Mutating a nanobody against a hemerythrin-like protein

The target was a hemerythrin-like domain-containing protein from Sinorhizobium: MTRQQRAVVWAKPAKEVARRLHPHFVREEEFALPPLSLLGALATGKLAPGMTDVLALTDRLEAELSGMLGEHKEIVAALGDLVAAVKAENMPKYTVFAQKLVLHARTEEEVLYPAAILVGHYVKRVLGR

The starting nanobody, numbered sequentially along its chain, was: QVQLVETGGGLVQTGGSLRLSCKASGRTFGISGMGWFRQAPGKERDFVAKIGSFYGFTTYADSVKGRFTISRDNASNMVYLLMNNLKPEDTAVYYCAAFLGGFGPGGPVSSSAYWGQGTQVTVSS

Folding the sequences together gives this model.
Amino acid sequence: MTRQQRAVVWAKPAKEVARRLHPHFVREEEFALPPLSLLGALATGKLAPGMTDVLALTDRLEAELSGMLGEHKEIVAALGDLVAAVKAENMPKYTVFAQKLVLHARTEEEVLYPAAILVGHYVKRVLGR
Amino acid sequence: QVQLVETGGGLVQTGGSLRLSCKASGRTFGISGMGWFRQAPGKERDFVAKIGSFYGFTTYADSVKGRFTISRDNASNMVYLLMNNLKPEDTAVYYCAAFLGGFGPGGPVSSSAYWGQGTQVTVSS
């Protein structure tokens, strides 16, 4: 029996998690998270005209927010399948990985995405976009 | 306010290797990733490789896949381009870039990028 054959029990759920995570992380890197880099400067009242460059990103996040949230639901479901398979094989480190990703998704939904959107609204208001 | 400085260019024989480095300094608002473009004499600037700022996912032009590797060291604010099995058609000025939004073969997908001054790579026969 090959190493590949022995890994098949949980390989499908793990592959499904990876398949859903990759394009979601690409989208987050492109537009959802970068506006947060302005928070430190904005919190201290420091404004620069170049900050309006992030408006393309925050506008896109607003437009795609429901899709991003839908992707989170699909990822969480796939993580549940992985945890069930991994628990049957007594591999607890993958359960911890899944719990951290679920917490990360919740933090994005409740804090990070709203904060990025607020950055965009604030920049528009104070810099005239 | 972002300054990008490329180093590591030079003359190398066909089949040889070089590693380019790019040091980023200054304020970096909204940067989605960093990457490399190149421009040969009389040609338009072509995409080479990129790496994302948050998760570090990489993308390569087809012409360099399997030969070039982009990597990042967040502690030092450095981005590297390891170029193996170099060919004469790789001869160009290589530019480091930092970008907002998408960034690929057609250049930045959204409106803004910061560019270095470039470093010459010459691959001799």

All structures and effects on binding described here were predicted by computation, and none was measured in a laboratory.

In the first round, predicted binding under G33->A was impaired relative to the starting design, which remained the reference, the best design so far. This CDR1 position made no steady contact with the target as either glycine or alanine, so the contacts did not explain the loss. The added methyl group may have crowded the nanobody's own structure.

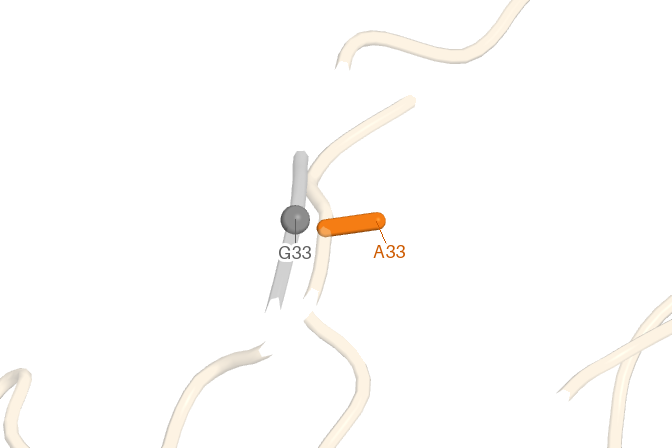
G33->A, with no target residue near enough to draw; close-ups show old side chains in gray, new ones in orange and target residues in blue. These views use one predicted model apiece and draw its polar contacts as dashes; the text follows the consensus of the predictions, so the two can differ.

With S32->R + S112->G, the binder was expected to bind far less tightly. In CDR1, S32 had packed against target E30 and hydrogen-bonded to the backbone of target E29 and E30, whereas S112 in CDR3 had no steady contact. The variant could not be placed reliably on the target. Arginine may have been too long for the serine's site, despite the acidic neighbours, but the two mutations were not tested separately.

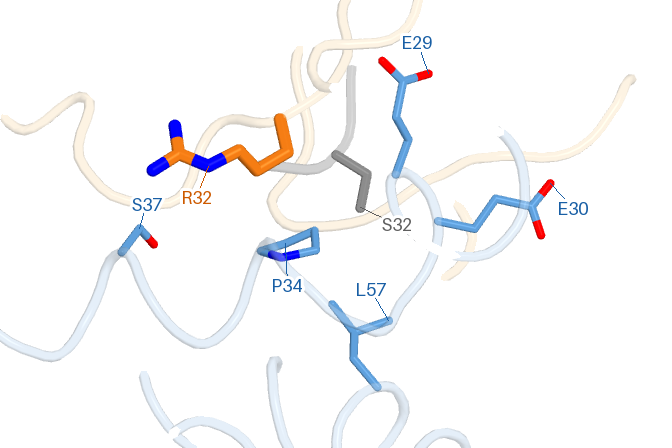
S32->R laid onto the earlier pose, beside target E29, E30, P34, S37 and L57.

Of the reference and the Y55->F variant, the better predicted binder was the reference, by a wide margin. Y55 in CDR2 had lain against target F25, E28, E29 and L33, hydrogen-bonding to E28 and, through its backbone, to E29. With phenylalanine, no dependable pose emerged. Since only the hydroxyl was removed, its bond to the target glutamate was probably an important anchor.

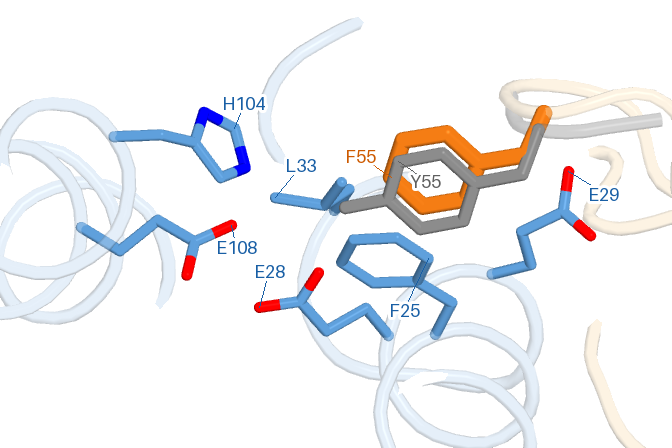
Y55->F among target F25, E28, E29, L33, H104 and E108.

Once G30->M + L100->M was introduced, binding was expected to fall far below that of the reference. The backbone of G30 in CDR1 had hydrogen-bonded to target S37, and L100 in CDR3 had rested on target D53 and L57. The variant's placement was too uncertain to reveal new contacts. Either flexible methionine might have fitted poorly, and the loss could not be assigned to one of them.

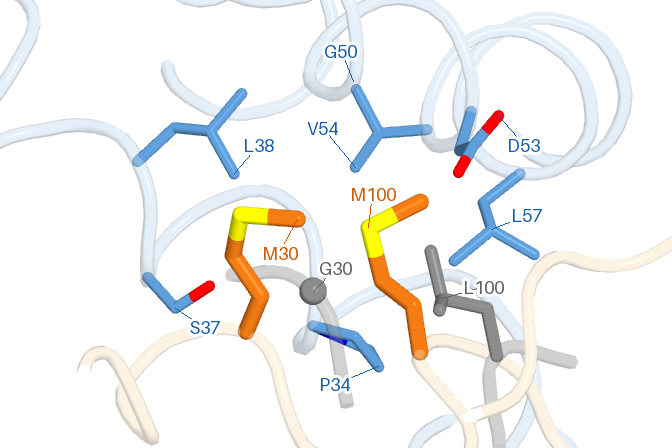
G30->M + L100->M laid onto the earlier pose, near target P34, S37, L38, G50, D53, V54 and L57.

G30->D appeared beneficial to predicted binding, and the variant became the reference. The aspartate only grazed target S37, and the glycine's backbone hydrogen bond was gone. Elsewhere, binder I31 gained packing against target L57, and binder F57 against target E29. The benefit therefore seemed indirect, perhaps because the short, polar side chain favored a loop shape that seated other residues better.

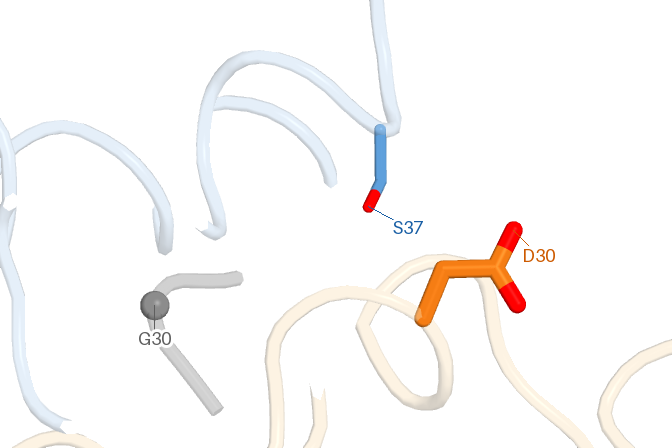
G30->D beside target S37, with the old binder laid onto the new pose.

In the next round, the F54->P variant was predicted to underperform the reference severely. F54 in CDR2 had covered target L33, P34 and L36 and formed a backbone hydrogen bond to target E29, but proline kept only the L33 contact. The pose shifted, and binder R27, T28 and I31 lost their contacts with target A48, D53 and L38, respectively. New interactions, including a salt bridge from binder K50 to target E30, did not compensate. Proline lacks both a broad aromatic face and a backbone NH, and either deficiency could have unseated the loop.

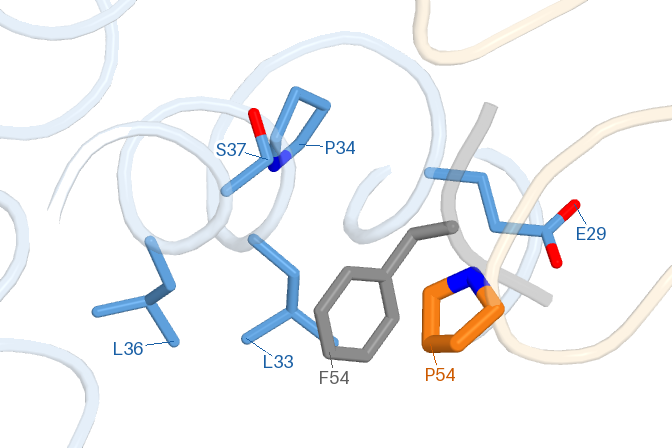
F54->P with target E29, L33, P34, L36 and S37.

Modelled binding under I31->L was impaired. In CDR1, both side chains touched the same largely hydrophobic patch of target P34, L38, D53, V54 and L57. However, binder R27 lost contact with target A48, and binder F54 with target L36. Isoleucine branches closer to the backbone than leucine, and that shape may have positioned the surrounding loops better.

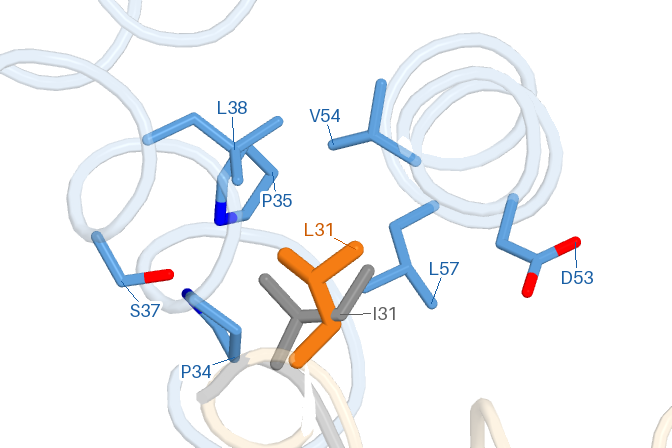
I31->L against target P34, P35, S37, L38, D53, V54 and L57.

With G33->A + P108->G, the binder was expected to bind much less tightly. Neither position, in CDR1 and CDR3 respectively, contacted the target steadily before or after, yet the pose moved. Binder R27, T28 and I31 came away from target A48, D53 and P34, while new contacts included a backbone hydrogen bond from binder D30 to target S37. The first round made the alanine a suspect, although this pair alone could not establish its share.

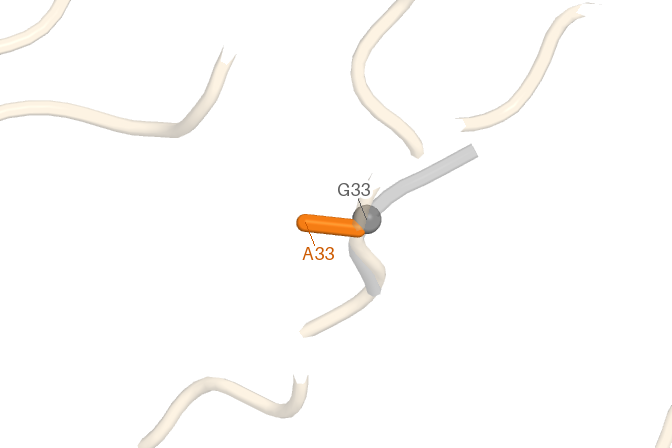
G33->A with the old binder laid onto the new pose and no target residue near enough to draw.

Of the reference and the variant carrying P108->G alone, neither was clearly the better predicted binder, and the reference was kept. Neither proline nor glycine engaged the target steadily. This tolerance suggested that the preceding loss arose from G33->A, by itself or in combination with a more flexible CDR3.

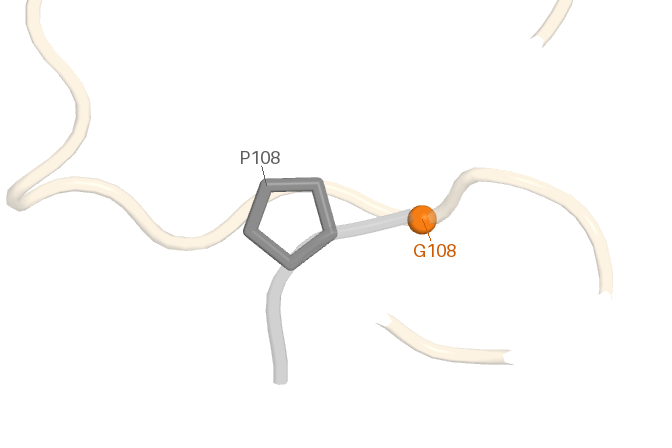
P108->G with the old binder laid onto the new pose and no target residue near enough to draw.

Once Y55->S was introduced, binding was expected to decrease sharply. In the current reference, Y55 had packed against target F25, E29 and L33 and hydrogen-bonded to target E28 and H104, besides its backbone bond to E29. The serine variant yielded no trustworthy pose. Together with the phenylalanine result, this implied that the site needed both the ring and the hydroxyl held at its far end.

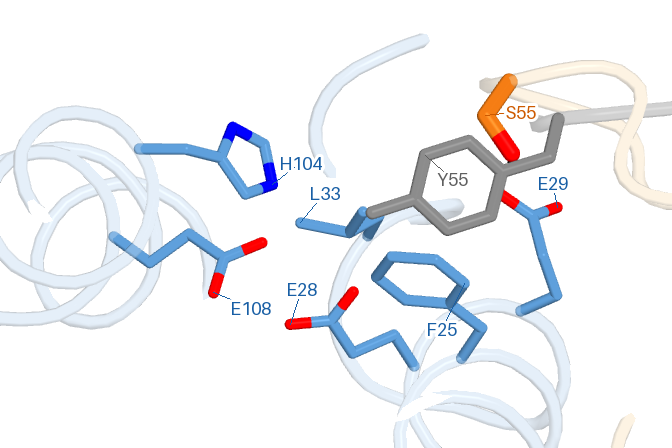
Y55->S among target F25, E28, E29, L33, H104 and E108.

R27->Y + V109->S appeared beneficial in the predictions, and both mutations were carried into a new reference. In CDR1, R27 had touched only target A48, whereas tyrosine also reached target M51, a plausible partner for an aromatic ring. Position 109 in CDR3 had no steady contact in either form. Binder Y114 gained packing and a hydrogen bond with target D53, and binder F57 gained target V26, although binder F54 lost target L36. Neither mutation was tested alone, so the credit belonged to the pair.

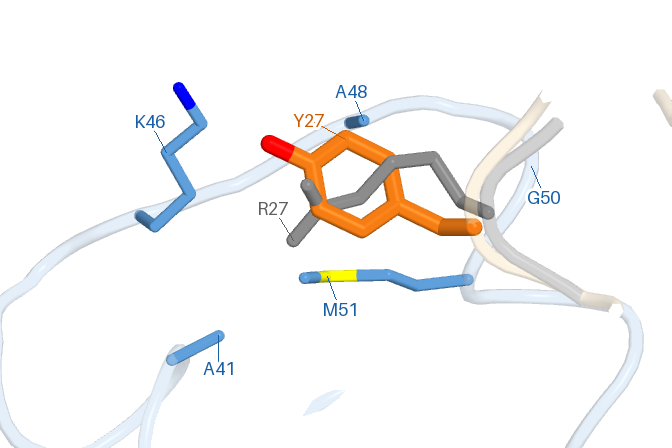
R27->Y near target A41, K46, A48, G50 and M51.

The D30->E variant was then predicted to underperform this reference. Aspartate had brushed target S37, and glutamate made similarly marginal contact with target S37 and L38, while binder Y114 lost its packing against target D53. As the charge was unchanged, the extra length was the likely liability.

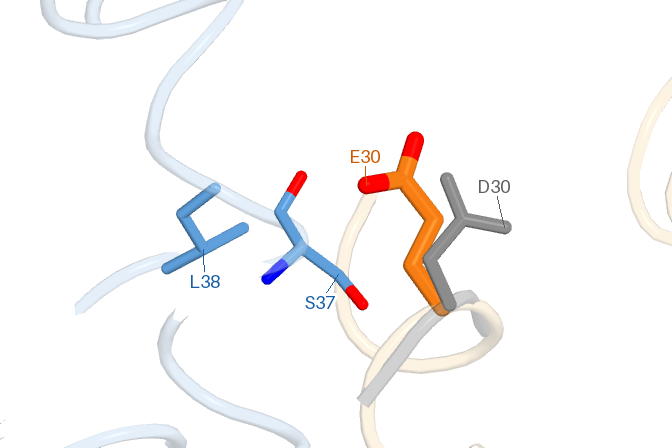
D30->E beside target S37 and L38.

Computed binding under F57->M was impaired. Methionine preserved this CDR2 position's packing against target F25, V26 and E29 and its backbone hydrogen bond to E29. Binder S53 and Y55 even gained hydrogen bonds to target E29 and H104, respectively, although binder Y114 lost packing against target D53. The contacts gave no clear explanation, but a rigid ring may have complemented this surface better than a flexible chain.

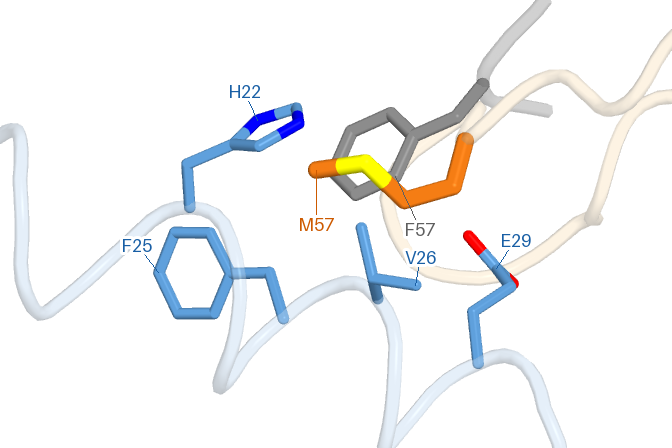
F57->M with target H22, F25, V26 and E29.

With G102->L, the binder was expected to bind less tightly. The CDR3 glycine had lain just within reach of target E30 and R60, whereas leucine made no steady contact. A bulky hydrophobic group had little to offer these charged residues, and it may also have restricted a backbone conformation available to glycine.

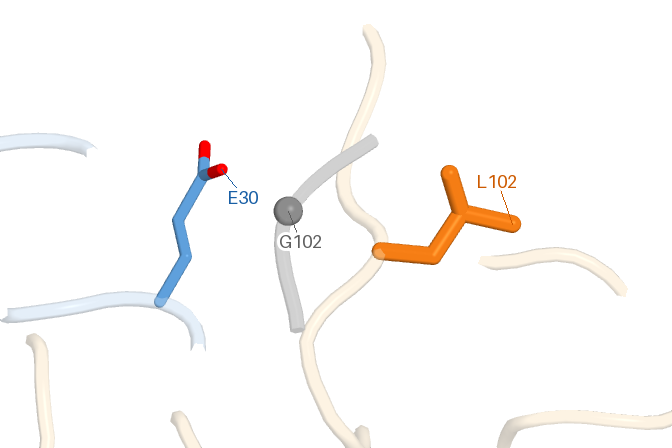
G102->L beside target E30.

Of the reference and the Y27->R + I31->L variant, the better predicted binder was the reference. Arginine touched target A48 and G50 in place of A48 and M51, while leucine retained the isoleucine's partners. Binder F57 lost target V26, and binder Y114 lost both interactions with target D53. These contacts had arrived with R27->Y + V109->S, hinting that the tyrosine supported them, but I31->L had already been unfavorable alone and could have accounted for the weaker prediction.

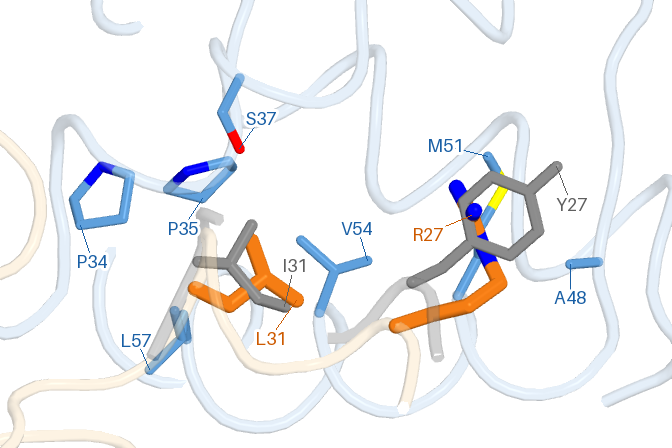
Y27->R + I31->L near target P34, P35, S37, A48, M51, V54 and L57.

The best design overall carried R27->Y + G30->D + V109->S. It was predicted to bind far better than the starting nanobody, with moderate confidence in its modelled interface.

Its sequence was: QVQLVETGGGLVQTGGSLRLSCKASGYTFDISGMGWFRQAPGKERDFVAKIGSFYGFTTYADSVKGRFTISRDNASNMVYLLMNNLKPEDTAVYYCAAFLGGFGPGGPSSSSAYWGQGTQVTVSS

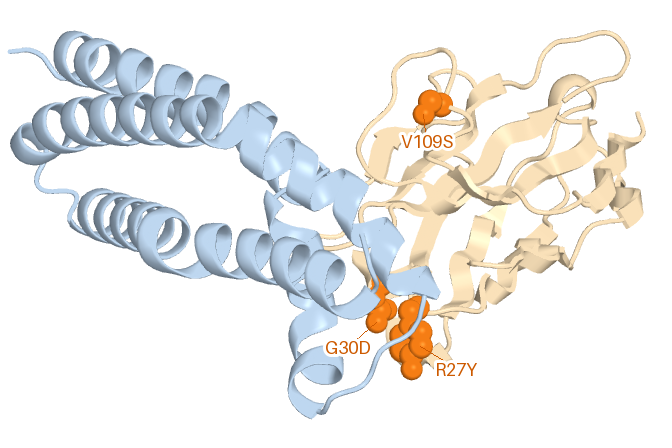
The final complex, with the target in pale blue, the binder in pale orange and the side chains that differ from the start as orange spheres.

Taken together, the predictions favored an aromatic CDR2 lying against the helical target surface from F25 to P34. Binder F54 covered target L33 and P34, binder F57 covered target F25 and V26, and the backbone of binder residues 54 to 57 hydrogen-bonded to target E29. Binder position 55 called for tyrosine, with a ring for packing and a hydroxyl to reach target E28. In CDR1, the predictions favored isoleucine at 31 against the target patch around L38, V54 and L57, and a short aspartate at 30. Tyrosine at 27, against target A48 and M51, was favored in combination with serine at 109. CDR3 completed the interface, with L100 on target D53 and A56 and Y114 hydrogen-bonded to target D53.

The predictions argued against enlarging binder G33 or G102, lengthening D30, placing proline at 54, or making even the conservative exchanges tried at 31, 55 and 57. Replacing binder S32 or L100 was unfavorable only in pairs that left the cause unresolved. Overall, the modelled target favored precise side-chain shape, and keeping the same contact partners was often not enough.